The target is a lipoate--protein ligase family protein from an Armatimonadota bacterium.

Target sequence: MEWRVIKYAEYDAAFNMAIDEAILENCMCGGCAPTIRFYGWKQPSITIGRLQRDYKAPYGWSGSIVRRPTGGRAVYHGSDLTFSVVVEAELLGSPIAESYRIVGEAAAEALRSLGVPAEFIRRRTPSASMRGIDDCFKLSTEYELEAGGIKVLGSAQMRRAGYVLQQNSLAPAAGIDWPPKEKIADAITYALSKKIGADFRPANFLPNEMTRAEELVRIKYGCDEWNAHCINPENMTKAQVE

Starting minibinder sequence: MEKVIVAHRTKDVIELLRKTSGLKLKVKILPSPGGGINEALIVFAIKDPEVFKKLQKILNTKYEYLEYEVDD

In silico complex, binder last:
Amino acid sequence: MEWRVIKYAEYDAAFNMAIDEAILENCMCGGCAPTIRFYGWKQPSITIGRLQRDYKAPYGWSGSIVRRPTGGRAVYHGSDLTFSVVVEAELLGSPIAESYRIVGEAAAEALRSLGVPAEFIRRRTPSASMRGIDDCFKLSTEYELEAGGIKVLGSAQMRRAGYVLQQNSLAPAAGIDWPPKEKIADAITYALSKKIGADFRPANFLPNEMTRAEELVRIKYGCDEWNAHCINPENMTKAQVE
Amino acid sequence: MEKVIVAHRTKDVIELLRKTSGLKLKVKILPSPGGGINEALIVFAIKDPEVFKKLQKILNTKYEYLEYEVDD
């Protein structure tokens, strides 16, 4: 199956979230192939999970803060290799655990092929008291990739109408001779091509994806309503918006 | 192992509740982090894998959701 691979480039935090959602929307309507995108951040950034409440940035934080469309908890971005996967859920693994495993194992294989001692590990979930429905705002999925005992990969996911957007942050481990981002991205692409039978072809953003991403920055990812309060303007009634 | 699904989209809440009414699920409706009815959350807790598969088929038709795994 043909996939798009969009090569590493750095963007503002709001645009990174907006373009990932725009690609999801475009893929859902048949406007593009399944997509992997590798990216970084023009400035130090914090992304917070979709349902995360009452986040307080570290004192003196001057970087960007943006709310992701995906779940999980806050992630610092600076020197990490971030990458997103957009595809039909059945092609990446129907349960979230399977899609996390496929991507996490591909990242582990990629790192090992470059001389990094990486292992993919399932971590313990929150306590029994966190299993109640009322604690859903504190939940995260605990799948970890480690190198030298240090966590190097965080993943978060959202599903919409049978499609998946999975966002991943791969950060260097202190004390390890870390490969260049381009080599890691190529190795991840190769490992995924083997695991899921993907035929990755270099691509760029499509004009409609850019137009939609610019709109999403203006109405959602660039706005305190969404970033601070999880208020999605596109879910509001016409009376509330107009 | 228990699955927790958080589905969100305020206009679809009644429809989703109707479509899932035949399943053996624990269900709660919560406000979104921003409050109000504009993005109500439907939270499902599922221990039975077969019930989870049925729920996921319904969700995959048009709904947006987050999924979590929680140990017993």
């Amino acid at each position: 199956m043909e996939w798009r691979v969009i090569k590493y480039a750095e963007y503002d935090a709001a645009f990174n979230m907006a373009i990932d959602e725009a690609i999801l929307e475009n893929c859902m309507c048949g406007g593009c192939a399944p997509t992997i995108r590798f990216y970084g951040w023009k400035q130090p950034s914090i992304t917070i999970g979709r349902l995360q409440r009452d986040y307080k940035a570290p004192y003196g934080w001057s970087g960007s803060i943006v709310r992701r469309p995906t779940g999980g908890r806050a992630v610092y971005h600076g020197s990490d290799l971030t990458f997103s996967v957009v595809v039909e859920a059945e092609l990446l693994g129907s349960p979230i655990a399977e899609s996390y495993r496929i991507v996490g194992e591909a990242a582990a294989e990629a790192l090992r092929s470059l001389g990094v001692p990486a292992e993919f590990i399932r971590r313990r979930t929150p306590s029994a008291s966190m299993r109640g429905i009322d604690d859903c705002f504190k939940l995260s999925t605990e799948y970890e990739l480690e190198a030298g005992g240090i966590k190097v990969l965080g993943s978060a996911q959202m599903r919409r109408a049978g499609y998946v957007l999975q966002q991943n942050s791969l950060a260097p481990a202190a004390g390890i001779d870390w490969p260049p981002k381009e080599k890691i991205a190529d190795a991840i692409t190769y490992a995924l091509s083997k695991k899921i039978g993907a035929d990755f072809r270099p691509a760029n953003f499509l004009p409609n994806e850019m137009t939609r991403a610019e709109e999403l920055v203006r109405i959602k990812y660039g706005c305190d309503e969404w970033n601070a309060h999880c208020i999605n303007p596109e879910n509001m009634t016409k009376a509330q918006v107009e | 192992m228990e699955k927790v699904i958080v589905a969100h989209r305020t206009k679809d809440v009644i429809e989703l509740l109707r479509k899932t009414s035949g399943l053996k699920l624990k269900v709660k409706i919560l406000p979104s982090p921003g409050g109000g009815i504009n993005e109500a959350l439907i939270v499902f807790a599922i221990k039975d894998p077969e019930v989870f598969k049925k729920l996921q088929k319904i969700l995959n038709t048009k709904y947006e959701y987050l999924e979590y795994e929680v140990d017993d």

Every structure and every effect on binding described here comes from computation, not experiment.

Leu30 to Tyr and Tyr65 to Asp, when placed in the starting binder, shift predicted binding very unfavorably. Leu30 rests against target Phe137, while Tyr65, in the binder's fourth strand, lies against target Arg159 and hydrogen-bonds with it backbone to backbone. The variant has no reliable placement on the target, and neither replacement can be singled out. The starting design remains the running best.

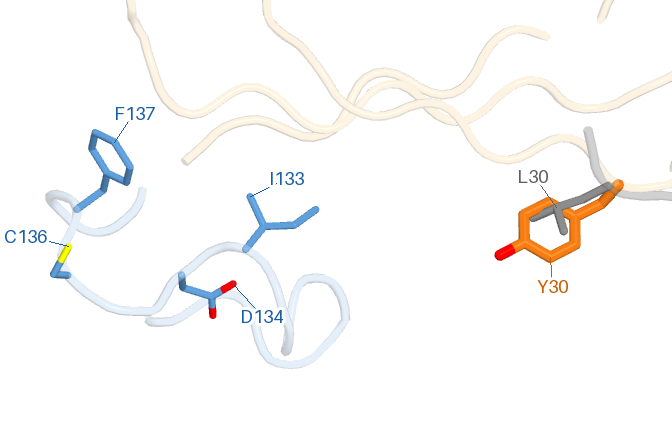
Leu30 to Tyr near target Ile133 and Phe137, with the old side chain gray, the new one orange and target residues blue. In every panel, a dashed line is a polar contact in that particular model; the text follows the consensus of the predictions, so the two can differ.

Val6 to Leu and Tyr65 to Asp in the binder, compared with the running best, produce much looser predicted binding. Val6, in the first strand, originally touches target Leu51, but the new contacts are uncertain. Suspicion falls on the recurring Asp65, whose charge might suit target Arg159 but which lacks a ring and is poorly suited to strands.

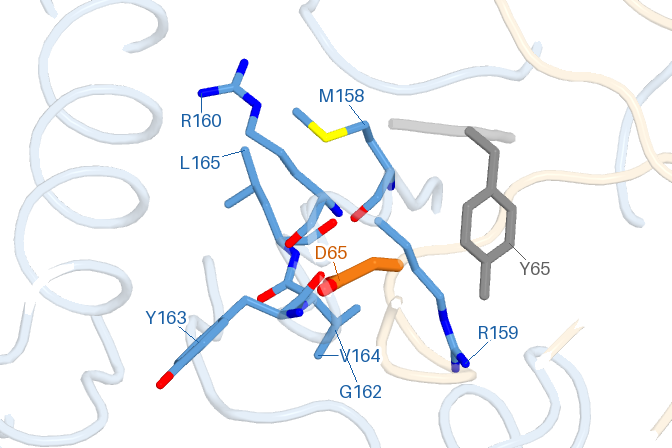
Tyr65 to Asp, overlaid on the earlier pose, near target Met158, Arg159 and Arg160.

With Lys62 to Ile and Val70 to Glu, predicted binding deteriorates sharply relative to the running best. Binder Lys62, in a loop, only grazes target Ala161, and Val70, in the fourth strand, only grazes target Thr125 and Leu139. Such marginal contacts do not explain why no dependable complex emerges.

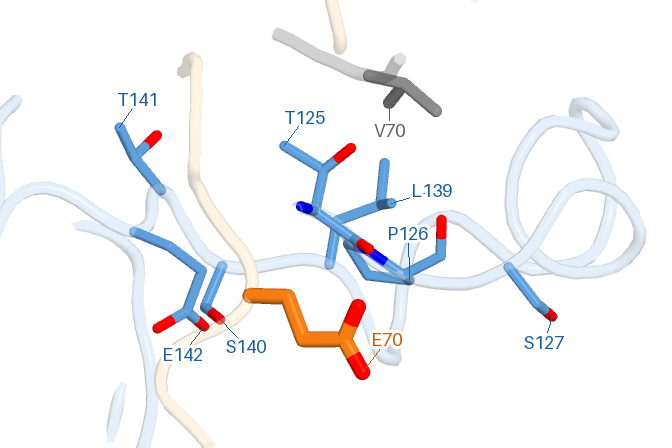
Val70 to Glu, overlaid on the earlier pose, near target Thr125, Leu139 and Glu142.

Glu67 to Gln with Glu69 to Asp makes essentially no difference to predicted complex formation. Both lie in the binder's fourth strand. Gln67 still touches target Ile96 but loses the hydrogen bond to its backbone. Asp69 keeps the salt bridge to target Arg122, while a hydrogen bond to target Tyr143 gives way to one from its own backbone to target Thr141. New contacts with target Asn235 may help balance the exchange. Neither replacement is kept.

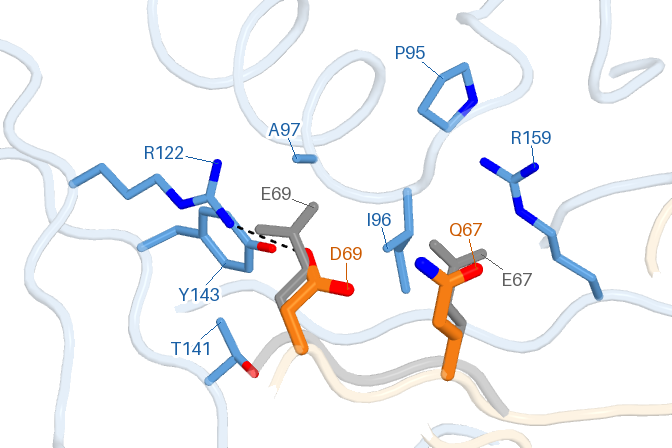
Glu67 to Gln and Glu69 to Asp, with target Ile96, Arg122, Thr141 and Tyr143.

Judged against the running best, the Tyr65 to Val variant's predicted hold on the target is far looser. Its binding geometry is unresolved, even though valine favors strands and could supply the same backbone hydrogen bond. This lone replacement suggests that the ring lying against target Arg159 matters in itself.

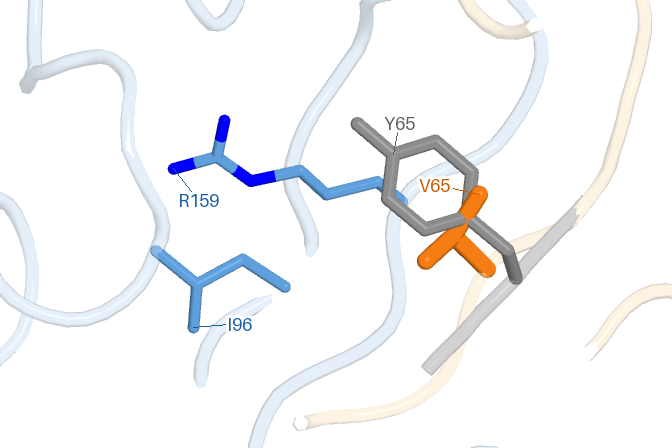
Tyr65 to Val beside target Ile96 and Arg159.

What is modeled next is Lys62 to Ile with Asp72 to Val, and it appears to impair binding severely. The binder's terminal Asp72 has no persistent target contact, and the variant cannot be placed with confidence. Ile62 has now appeared in two large losses, though the contacts offer no explanation.

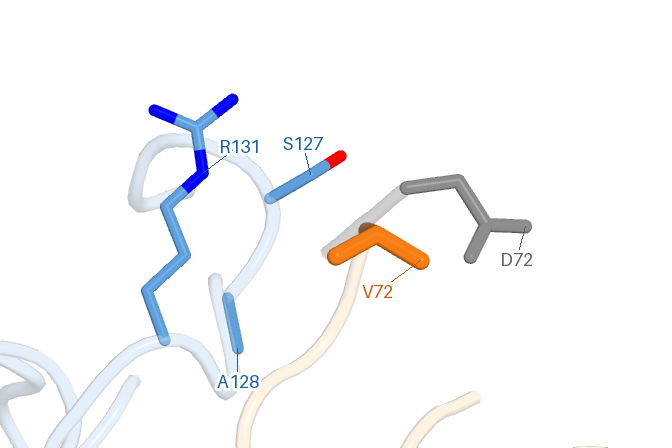
Asp72 to Val near target Ser127, Ala128 and Arg131.

Lys28 to Gln and Tyr63 to Met, when placed in the running best, shift computed binding very unfavorably. Lys28, in the binder's second strand, touches target Ile133 and forms a salt bridge with target Asp134. Tyr63, in a binder loop, pairs its backbone with that of target Ala161. Neutral glutamine cannot keep the salt bridge, but with two replacements and no trustworthy new geometry, the cause stays open.

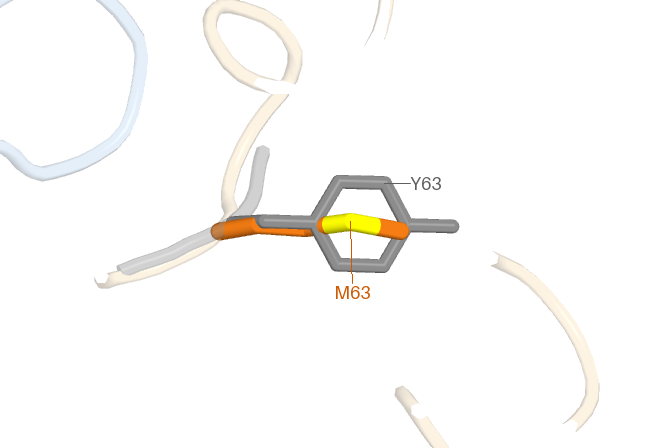
Tyr63 to Met, with no target residue close enough to be drawn.

Leu59 to Met and Leu66 to Phe, compared with the running best, produce much looser modeled binding. Position 59, in the binder's second helix, loses a faint contact with target Ala161. In the fourth strand, Phe66 keeps leucine's contacts with target Arg50, Leu51, Gly71 and Met158 and also reaches Thr70. The binder shifts, gaining a hydrogen bond to target Arg53 but losing packing against target Phe137, Leu139 and Ser140. The ring may be too bulky for this site.

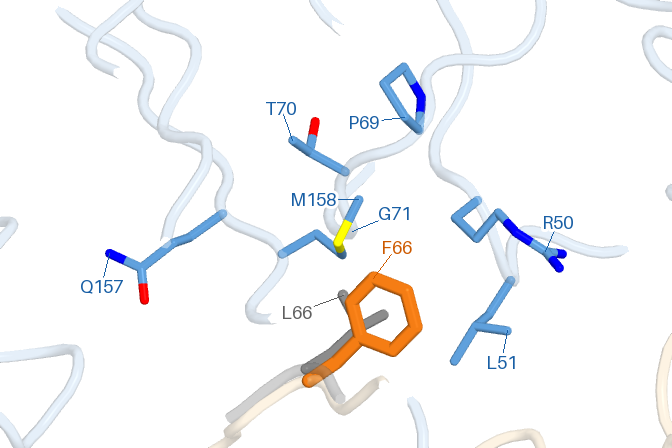
Leu66 to Phe among target Arg50, Leu51, Thr70, Gly71 and Met158.

With Glu39 to Arg and Lys62 to Ser, predicted binding persists about unchanged. Binder loop residue 39 trades a salt bridge with target Arg50 for packing against target Ile231, and Ser62 still only brushes target Ala161. New backbone hydrogen bonds to target Arg53 and a salt bridge from binder Glu67 to target Arg159 may compensate. The running best stays as it is.

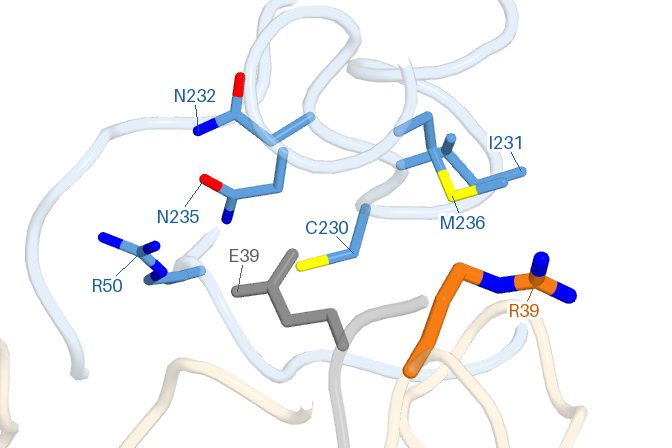
Glu39 to Arg near target Arg50, Ile231 and Asn235.

For Glu39 to Pro with Tyr65 to Arg, the predicted consequence for complex formation is a large loss. No credible arrangement is found. Proline removes the charge that pairs with target Arg50 and constrains the loop, while Arg65 brings a like charge toward target Arg159. Either could hurt, although the result again fits a need for the ring at position 65.

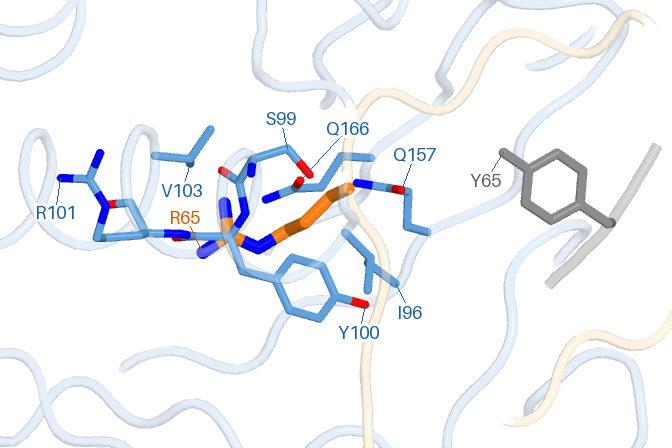
Tyr65 to Arg, overlaid on the earlier pose, near target Ile96, Tyr100 and Gln157.

Judged against the running best, the variant with Leu41 to Ala and Glu64 to Leu has a far looser predicted hold. Leu41, in the binder's third strand, contacts target Leu51 and Phe137, and Glu64, in the fourth, forms salt bridges with target Arg50 and Arg160. Hydrophobic bulk and complementary charge disappear together, and either loss might explain why the variant finds no definite seat.

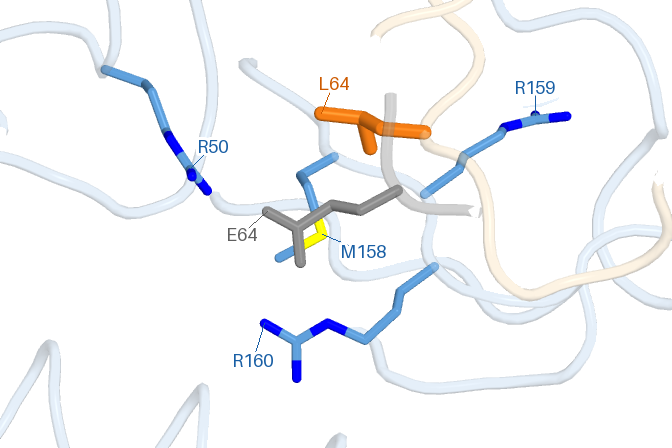
Glu64 to Leu, overlaid on the earlier pose, near target Arg50, Met158 and Arg160.

Modeled on its own, Tyr63 to Arg appears to impair binding greatly. The new interface is uncertain, and the original backbone bond to target Ala161 does not explain a side-chain preference. Tyrosine may support the shape of the binder's loop, or added positive charge may be unwelcome near this arginine-rich surface.

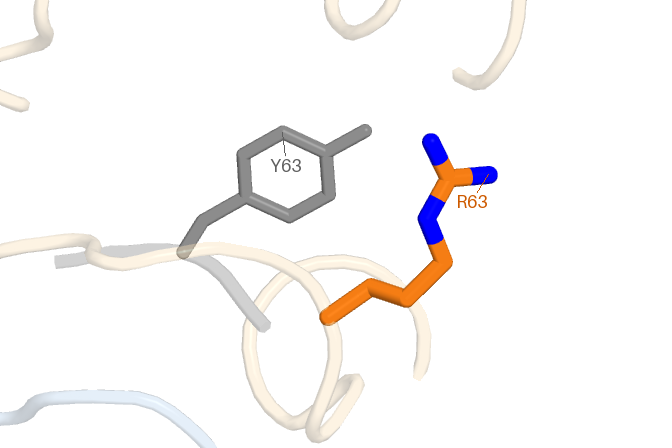
Tyr63 to Arg, overlaid on the earlier pose, with no target residue near enough to show.

Lys62 to Ile, when placed alone in the running best, unfavorably shifts predicted binding. Its slight touch on target Ala161 vanishes and the binder moves. Binder Val4, Val6 and His8 lose their packing against target Leu139, Leu51 and Arg50, respectively, while binder Ile5 takes up Leu51. A beta-branched residue may distort this loop, which could account for part of the larger losses in earlier Ile62 variants.

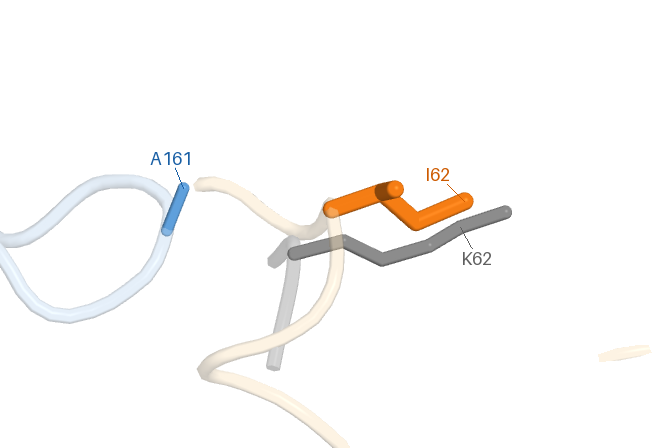
Lys62 to Ile beside target Ala161.

Leu41 to Met and Thr61 to Val in the binder produce much looser predicted binding than the running best. The complex is too uncertain to yield new contacts. Flexible methionine may fit target Leu51 and Phe137 less well than leucine does. Alternatively, Thr61, which scarcely reaches target Ala161, may need its hydroxyl to finish the binder's second helix.

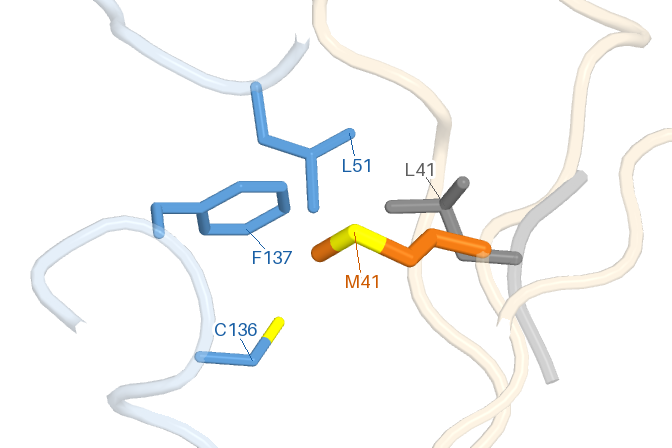
Leu41 to Met, overlaid on the earlier pose, with target Leu51, Cys136 and Phe137.

With Ala7 to Phe and Asn60 to Asp, predicted binding improves relative to the running best. Position 7, in the binder's first strand, has no lasting target contact before or after. Asp60, in the second helix, keeps asparagine's packing and backbone hydrogen bond with target Gly162. The binder shifts, pairing the backbone of its Glu69 with target Ser140, although that acid also nears target Glu142. Target Phe137 exchanges binder Pro33 and Leu41 for Val43. Added negative charge may suit the basic surface, but neither replacement is isolated. Both are carried forward.

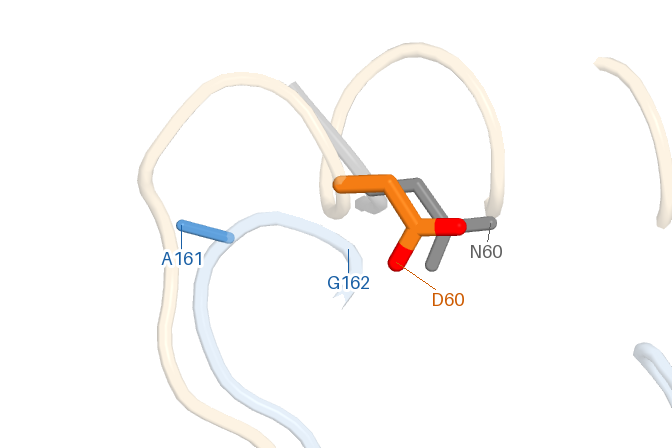
Asn60 to Asp beside target Ala161 and Gly162.

For Met1 to Ile with Leu59 to Ile, the computed consequence is a large loss of binding against the new running best. The original binder residues only skim target Arg124 and Ala161, respectively, so contacts do not account for the absence of a convincing complex. Beta branching at position 59 may strain the helix.

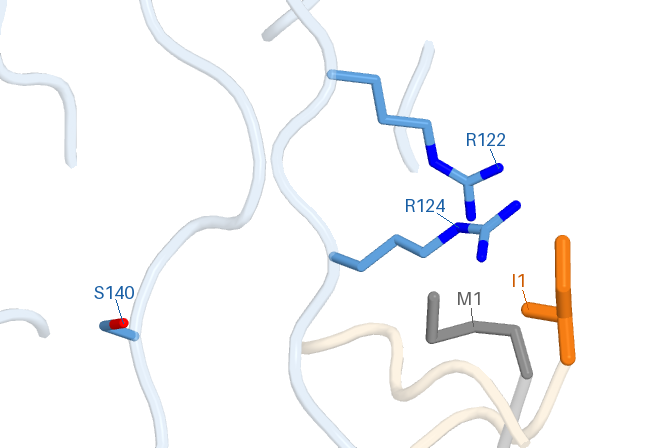
Met1 to Ile near target Arg122, Arg124 and Ser140.

Judged against the running best, the variant with Phe7 to Leu and Glu67 to Met has a firmer predicted hold. Binder position 7 still makes no steady target contact. Glu67 at this stage touches target Pro95 and Ile96, hydrogen-bonds to the Ile96 backbone and forms a salt bridge with target Arg159, whereas Met67 simply packs against Ile96 and Arg159. Nonpolar packing may be worth more here than polar bonds that require shedding water, though Leu7 could contribute through the fold. Both replacements are kept.

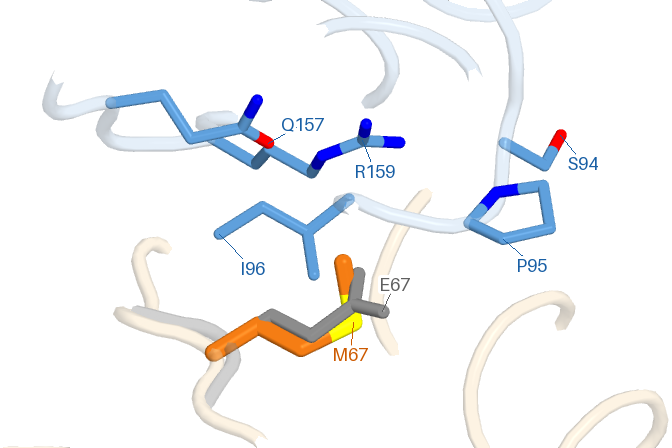
Glu67 to Met among target Pro95, Ile96 and Arg159.

What is modeled in this case is Ile46 to Thr, and it appears to enhance binding over the running best. Neither side chain at this third-strand position steadily touches the target, yet binder Met1, Lys28 and Phe52 gain packing against target Arg122, Ile133 and Ile96, respectively. The benefit is presumably indirect, perhaps a small adjustment of the fold. Thr46 is retained.

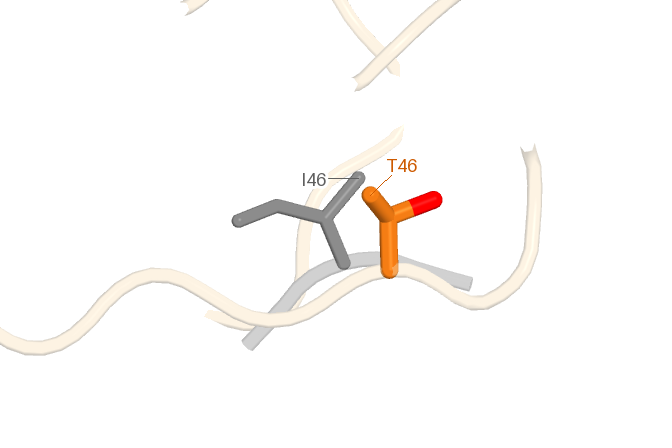
Ile46 to Thr, with no target residue close enough to appear.

The best design overall carries Ala7 to Leu, Ile46 to Thr, Asn60 to Asp and Glu67 to Met. It is predicted to bind far better than the start, with a confidently modeled interface.

Final sequence: MEKVIVLHRTKDVIELLRKTSGLKLKVKILPSPGGGINEALIVFATKDPEVFKKLQKILDTKYEYLMYEVDD

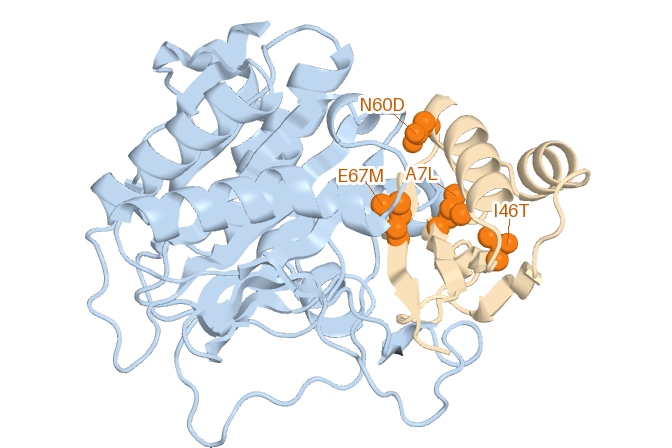
The whole final complex, with the target pale blue, the binder pale orange and side chains that differ from the start as orange spheres.

The predictions favor a binder whose backbone at positions 60, 63 and 65 pairs with target Gly162, Ala161 and Arg159, with tyrosine retained at 63 and 65. Along the fourth strand, the favored design sets acids against target arginines: Glu64 against Arg50 and Arg160, and Glu69, where Asp also seems tolerable, against Arg122. Between them, binder Leu66 fills the site by target Leu51 and Met158, and Met67 covers target Ile96. Binder Val6, Pro33, Leu41 and Val43 supply nonpolar surface for target Leu51, Ile133 and Phe137, while binder Lys28 meets the charge of target Asp134. Thr46 helps from outside the interface, whereas Asp60, Leu7 and Met67 are supported only as members of paired replacements.

The predictions disfavor removing the ring at binder position 65, placing arginine at 63 and placing isoleucine at 62. Less certainly, because the evidence comes from pairs, they also disfavor enlarging Leu66, altering Leu41 and neutralizing Lys28 or Glu64.